The starting design is a 66-residue minibinder with three helices, set against an antitoxin Xre/MbcA/ParS-like toxin-binding domain-containing protein from Limimaricola.

Target: MNMEHGLLLDHCTEPDGSINARIMARALGIDISELRQAAPDQARLRETYSIISIVRPWARSASDTWSWYHGKRLARFGGLTPVAMVQAGRVEELKDFLQAGEALVTSWPPAPDMLAMPCDVRPAANS

Starting design: HFHVPMRLVSLMYRRLREKGASPEKAIALVLDWQEGMGASPEELERIRRHLEEYAPEYERRRAAAQ

In silico complex, binder last:
């Protein structure tokens, strides 16, 4: 099966729990040196992976997810970026906030017409 | 830039309504969470406009289903 963005990110974990940085950089569409600058060791790679994995389904692409992680200033956290939060040791605060939003969108059983929701503007009276 | 799909925005509104929030509260909660995620004032305005168009149609369909 060839579903690259989500599946490639899932493929970067090794059986021993380590993160393969080359696979992760490829999945994010960035150079490995950019990833190593943000996450220079396995501890930071694992934290980075855990954050990105929560947000990836909400973004249009893996590269949009990286743009958020690396550069989006979060009003909730005084303007820190997600990468700055992780580097400051505040990864659990960030995960708690993200998981509150995740619960809104993932805890319900799928409805048959859920994929049509953003474009479902048809008046009910006309059907 | 990180652009939240409007499908996600509409889903969040729907889920908050299903949990009992009023239409006005649901819109405010979606905007608050999106601001916390780093949405710019321009992105928040786009999200607000989307919800102002989506919510009346959703409410019409919800009322018709009763």
């Amino acid at each position: 099966m060839n579903m690259e963005h989500g599946l490639l990110l899932d493929h970067c974990t090794e059986p021993d729990g380590s993160i393969n940085a080359r696979i992760m950089a490829r999945a994010l569409g960035i150079d490995i040196s950019e990833l190593r600058q943000a996450a220079p060791d396995q501890a930071r790679l694992r934290e980075t992976y855990s954050i990105i994995s929560i947000v990836r389904p909400w973004a249009r692409s893996a590269s949009d997810t990286w743009s958020w992680y690396h550069g989006k200033r979060l009003a909730r956290f005084g303007g820190l970026t997600p990468v700055a939060m992780v580097q400051a040791g505040r990864v659990e605060e960030l995960k708690d906030f993200l998981q509150a939003g995740e619960a809104l969108v993932t805890s319900w059983p799928p409805a048959p017409d859920m994929l049509a929701m953003p474009c479902d503007v048809r008046p009910a009276a006309n059907s | 830039h990180f652009h939240v799909p409007m499908r996600l925005v509409s889903l969040m509104y729907r889920r908050l309504r299903e949990k009992g929030a009023s239409p006005e509260k649901a819109i405010a909660l979606v905007l608050d969470w999106q601001e916390g995620m780093g949405a710019s004032p321009e992105e928040l305005e786009r999200i607000r406009r989307h919800l102002e168009e989506y919510a009346p149609e959703y409410e019409r369909r919800r009322a018709a289903a009763q």

The binder's P5, L8, W33 and M37 gather around target W58, while its F2 rests on target V55, A59 and W68. Helix 1 lies along target L104, V105 and W108, and helix 2 covers target F97, L98 and G101. Every structure and outcome here is computed, not measured. Each mutant is compared with the reference, the best design so far.

Problem: Binder R14 grazes target M117, and binder L16 rests on target L104. What is the expected outcome of R14Q with L16Y?

Solution: Probably improved binding, and both changes carry forward. Q14 has no steady partner and Y16 keeps target L104. The pose shifts, letting binder R15 hydrogen-bond to target S107 and the L104 backbone. Those bonds may help, but neither change can be credited alone.

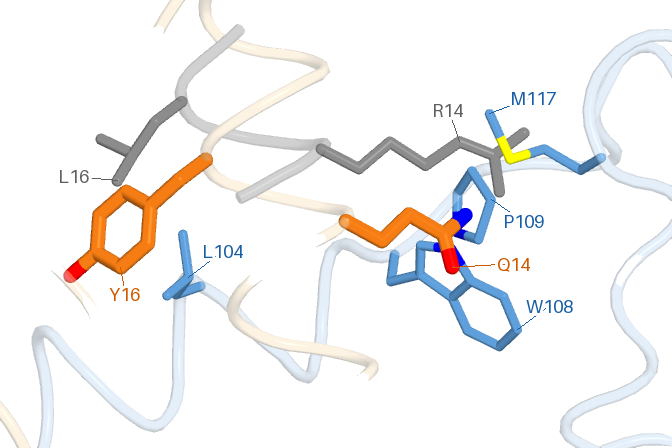
R14Q and L16Y near target L104, W108 and M117, with old side chains gray, new ones orange and target residues blue. Dashes in these pictures mark polar contacts in a single prediction; some don't hold up in repeat predictions, and the text doesn't count them.

Problem: On helix 2, binder W33 lies against target W58, F97 and G101. Is W33H a good idea or a bad idea?

Solution: Bad idea here; predicted binding drops sharply. No reliable pose emerges, perhaps because the smaller ring leaves this hydrophobic patch underfilled.

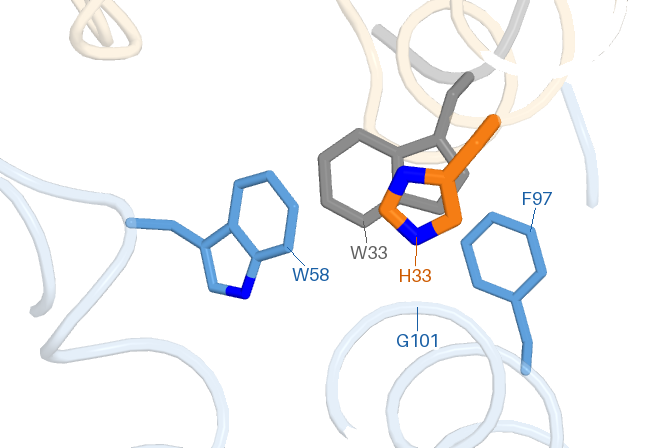
W33H beside target W58, F97 and G101.

Problem: Binder Q14 has no steady partner. Give a verdict on Q14R: tighter, looser or the same?

Solution: About the same, as predicted, so the reference stands. Arginine only brushes target P110, L115 and C119, apparently adding little.

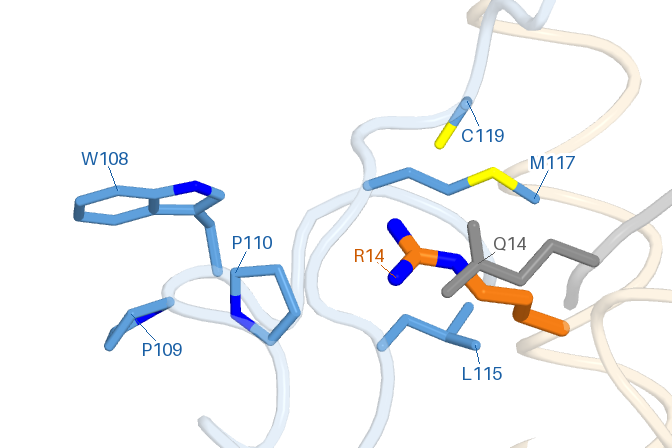
Q14R near target P110, L115 and C119.

Problem: Binder L11 touches target V105 and W108, while binder R15 hydrogen-bonds to target L104 and S107. What is expected of L11K with R15E?

Solution: Probably diminished binding. K11 keeps target W108 and bonds to S107 but leaves V105. E15 still touches target L104 yet loses both hydrogen bonds, since glutamate cannot replace arginine as a donor. Either change could be responsible.

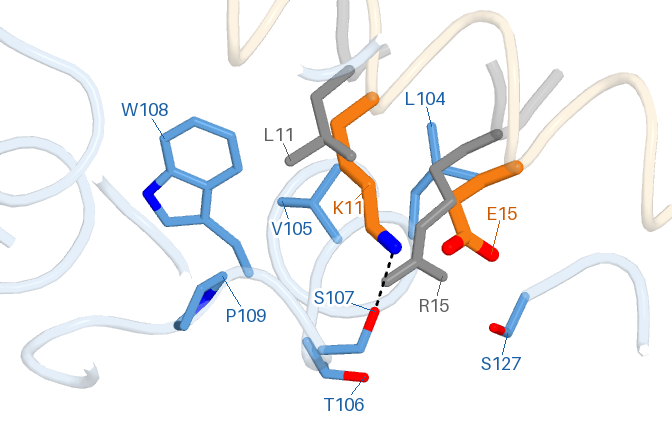
L11K and R15E near target L104, V105, S107 and W108.

Problem: Binder M6 has no lasting contact, and G36 on helix 2 skims target L74, A75, R76 and F97. M6E with G36Y: good idea or bad?

Solution: Bad idea; modelled binding falls steeply, with no dependable pose. Tyrosine may not fit where glycine sits, though M6E could contribute.

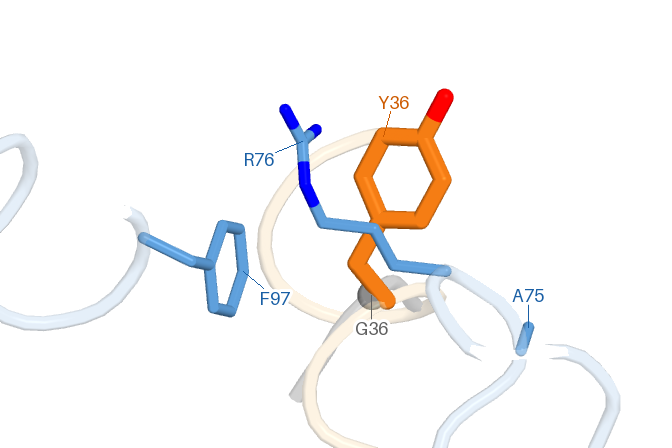
G36Y laid onto the earlier pose, beside target A75, R76 and F97.

Problem: Binder G36 sits beside that same target loop and F97. Is G36W alone tighter, looser or the same?

Solution: Far looser, by prediction. The binder finds no convincing placement, suggesting that helix 2 runs too close to the target here to admit a bulky ring.

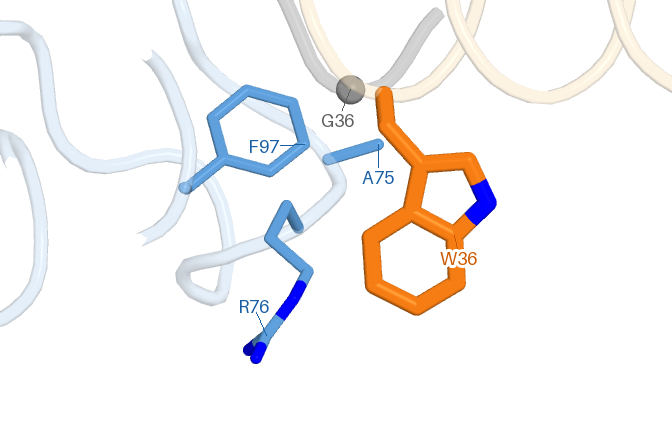
G36W beside target A75, R76 and F97.

Problem: Binder Q34, on helix 2, makes no steady contact. What is the expected outcome of Q34H?

Solution: Probably improved binding, and this becomes the reference. H34 hydrogen-bonds to target W58. In the shifted pose, binder L8 reaches target P57 and binder W33 bonds to the target F97 backbone. The new anchoring seems to outweigh a lost salt bridge between binder E43 and target K72.

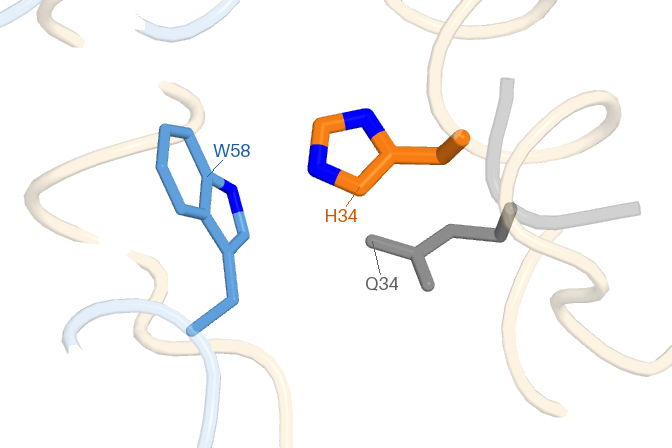
Q34H beside target W58.

Problem: Binder Q14 now grazes target A111 through M114. Is Q14R a good or bad idea in this setting?

Solution: Neither, really. Predicted binding holds steady, and Q14 stays. Arginine forms a salt bridge with target D113, but competition from water may make that pairing worth little.

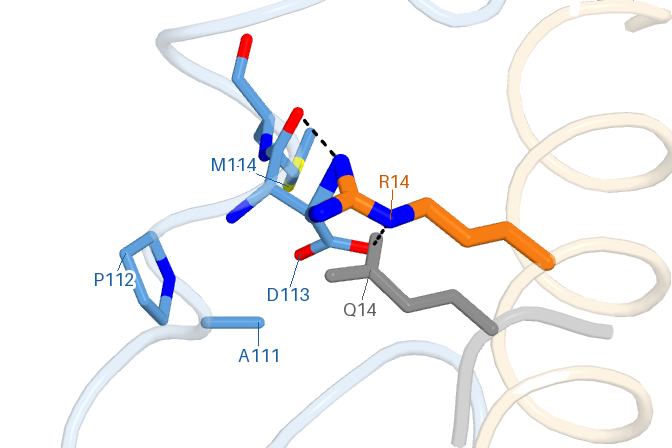
Q14R near target A111, P112, D113 and M114.

Problem: Binder W33 contacts target W58, F97, L98 and G101, and bonds to the F97 backbone. Give a verdict on W33H in this reference.

Solution: Tighter, as modelled, and the change is kept. H33 sits on target F97 and G101, while binder M37 trades packing against target W68 for W58. Only Q34H separates this mutant from the earlier W33H, so the neighbouring anchor plausibly makes the smaller ring useful.

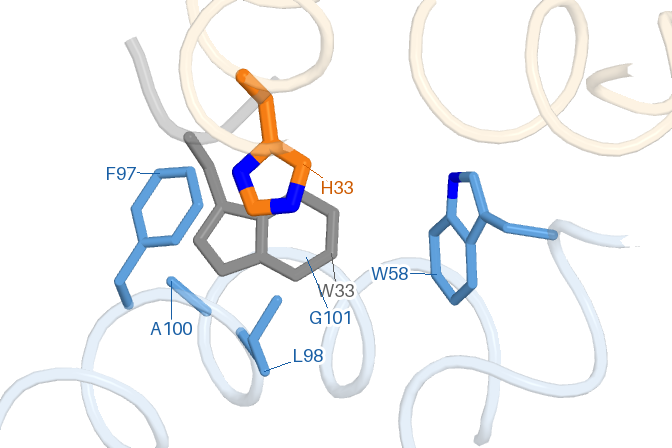
W33H among target W58, F97, L98 and G101.

Problem: Binder L8 touches target P57, W58 and V105. Binder R15 lies on target L104 and W108, bonding to the L104 backbone. What is expected of L8K with R15N?

Solution: Probably much diminished binding. The pose shifts, and K8 retains only target V105, while N15 keeps the backbone bond but loses target W108. A charge in the hydrophobic cluster is a likely cost, though the two changes are not separated.

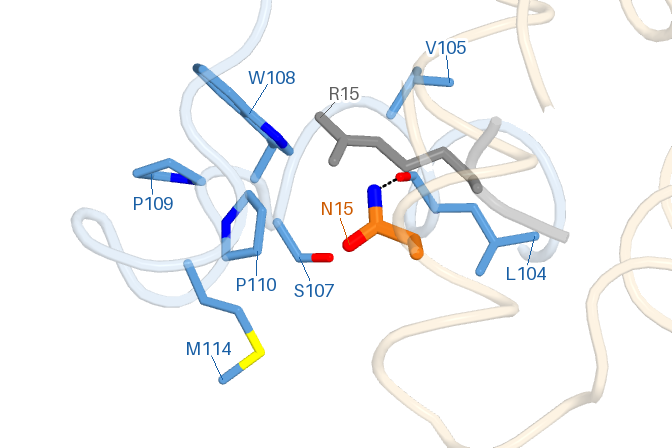
R15N near target L104, V105 and W108.

Problem: In the current reference, binder Q14 has no regular partner. Q14R: good idea or bad?

Solution: Neither; computed binding barely moves, and the reference stays. The pose shifts and arginine meets target P118. Its ever-changing partners suggest that this stretch of the target offers no firm grip.

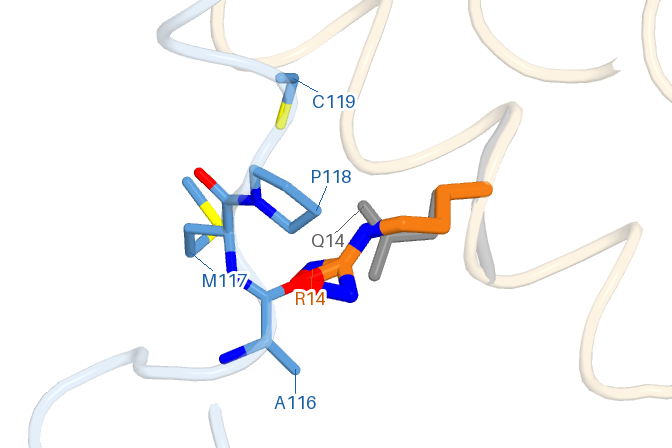
Q14R near target M117, P118 and C119, with the old binder laid onto the new pose.

Problem: Binder K19 brushes target L104, and binder G36 skims target L74, R76 and F97. Is K19R with G36I tighter, looser or the same?

Solution: Much looser, by prediction, with no trustworthy pose. Crowding by branched isoleucine would fit the other results at position 36, although K19R is not tested alone.

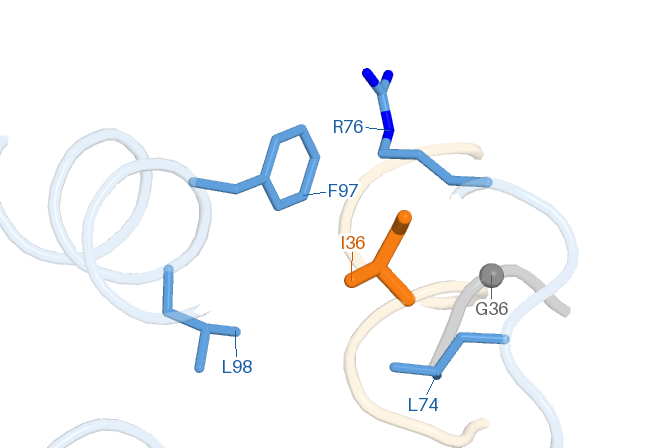
G36I beside target L74, R76, F97 and L98.

Problem: Binder L29, on helix 2, has no steady contact with the target. What is the expected outcome of L29K?

Solution: Probably unchanged binding, so L29 stays. Lysine finds no partner either, which likely explains the indifference.

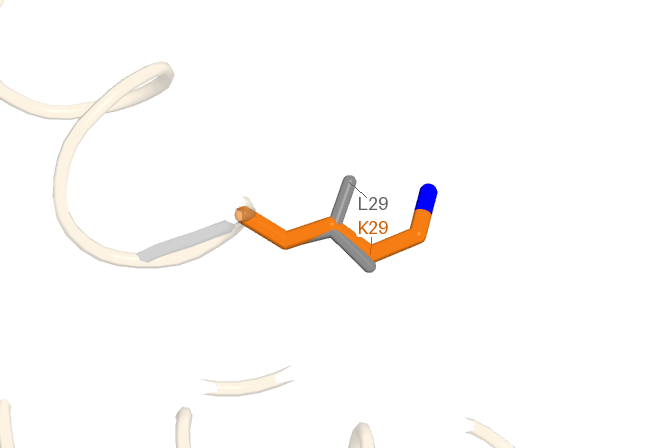
L29K, with the old binder laid onto the new pose and no target residue near enough to draw.

Problem: Binder R15 holds target L104 and W108, while binder G20, in a loop, has no partner. R15F with G20Y: good idea or bad?

Solution: Bad idea; predicted affinity drops sharply. The pose shifts, and F15 touches the same residues but cannot hydrogen-bond to the target L104 backbone. Y20 gains no steady contact. The lost bond or strain from replacing a loop glycine could each matter.

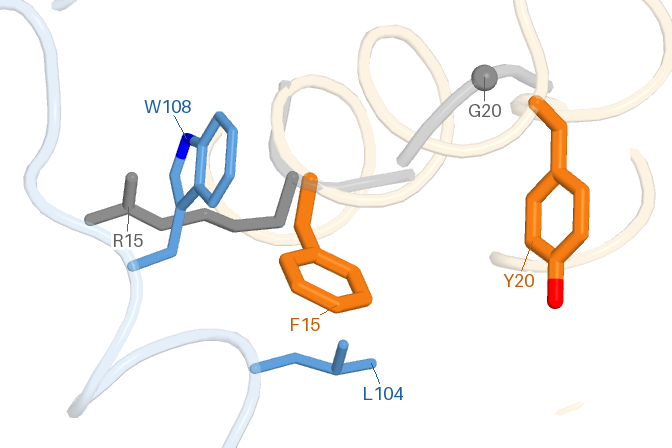
R15F and G20Y with target L104 and W108, the old binder laid onto the new pose.

Problem: Binder Y16 rests on target L104, and Y54 on helix 3 has no steady contact. Give a verdict on Y16L with Y54V.

Solution: Tighter, as predicted, and both carry forward. The restored L16 still meets target L104, and V54 has no partner. The contacts do not explain the gain.

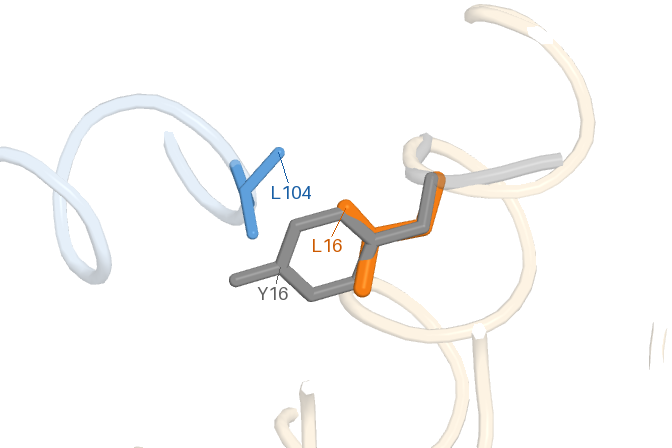
Y16L beside target L104.

Problem: Binder H33 lies on target F97, L98 and G101. What is expected of H33L?

Solution: Probably greatly diminished binding. Leucine touches target W58, F97 and G101, but the pose shifts and binder L8 loses target P57. The site may prefer a flat ring, as in histidine or tryptophan, over a branched chain.

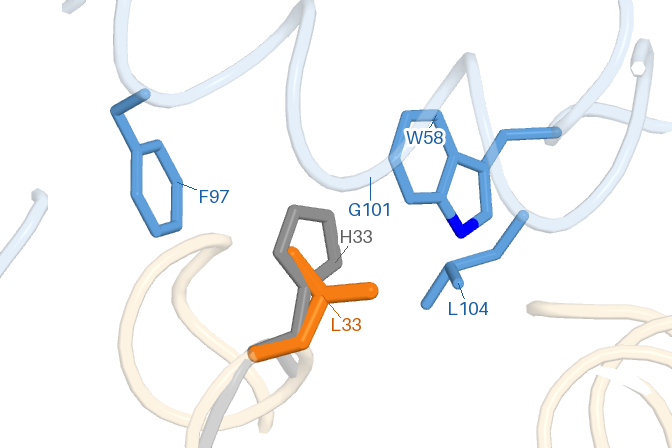
H33L near target W58, F97 and G101, with the old binder laid onto the new pose.

Problem: Binder K19 grazes target L104, and binder H34 hydrogen-bonds to target W58. K19N with H34A: good idea or bad?

Solution: Bad idea; modelled binding is far weaker. N19 grazes target L104 as before, whereas A34 loses its hold on the target. The missing bond is the likelier cause, though neither change is isolated.

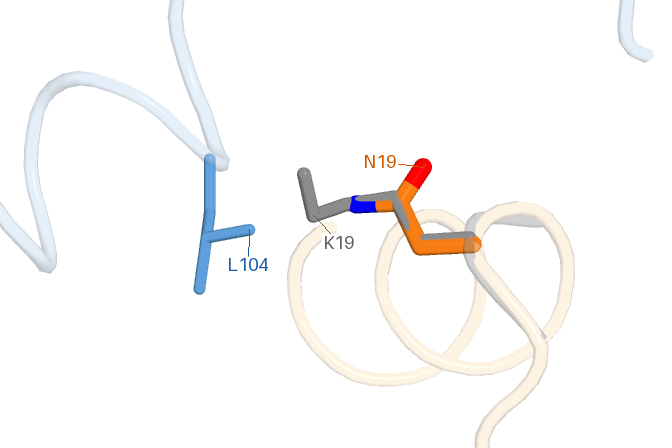
K19N near target L104, with the old binder laid onto the new pose.

Problem: Binder G36 lightly touches target L74, R76 and F97. Is G36K tighter, looser or the same?

Solution: Far looser, as computed, and without a reliable pose. Even flexible lysine seems not to fit. Repulsion from target R76 may add to the cost, but lack of room accounts for all the replacements tried.

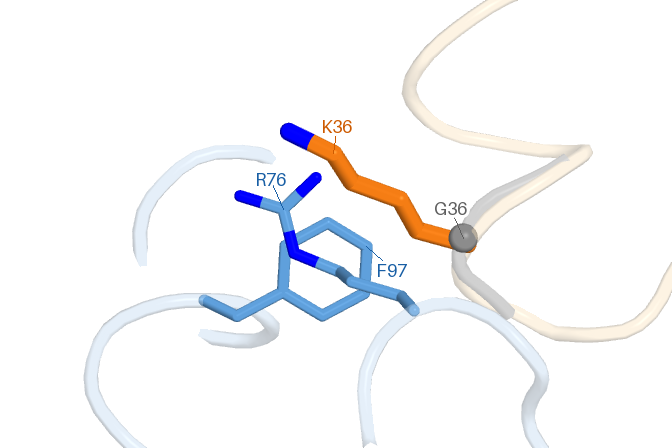
G36K laid onto the earlier pose, beside target R76 and F97.

The best design overall comes from the Y16L and Y54V mutant. It differs from the start by R14Q, W33H, Q34H and Y54V, and is predicted to bind far better, with a confidently modelled interface.

Final design: HFHVPMRLVSLMYQRLREKGASPEKAIALVLDHHEGMGASPEELERIRRHLEEVAPEYERRRAAAQ

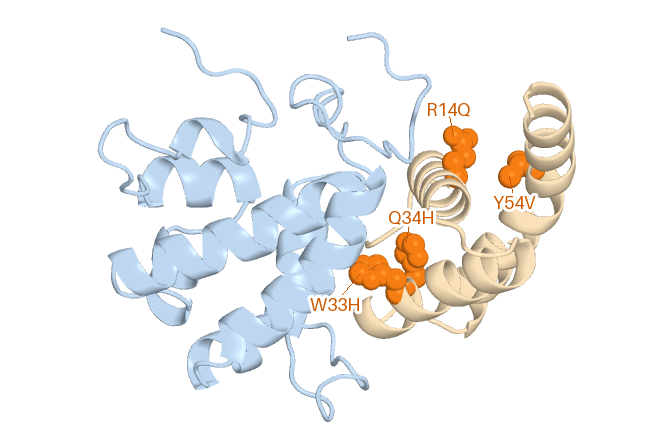
The final complex, with the target pale blue, the binder pale orange and side chains that differ from the start as orange spheres.

The predictions favor a binder that surrounds target W58 with nonpolar side chains, here F2, V4, P5, L8 and M37, and hydrogen-bonds to it through H34. Binder position 33 appears to need a flat ring over target F97 and G101, with histidine preferred only once H34 is present. On helix 1, M12, R15 and L16 cover target L104, and every mutant replacing R15 fares worse, though always alongside another change.

They also favor keeping glycine at binder position 36, and avoiding leucine at 33. More tentatively, they argue against lysine at 8 or 11 and alanine at 34. Added positive charge at binder position 14 or 29 brings no predicted gain.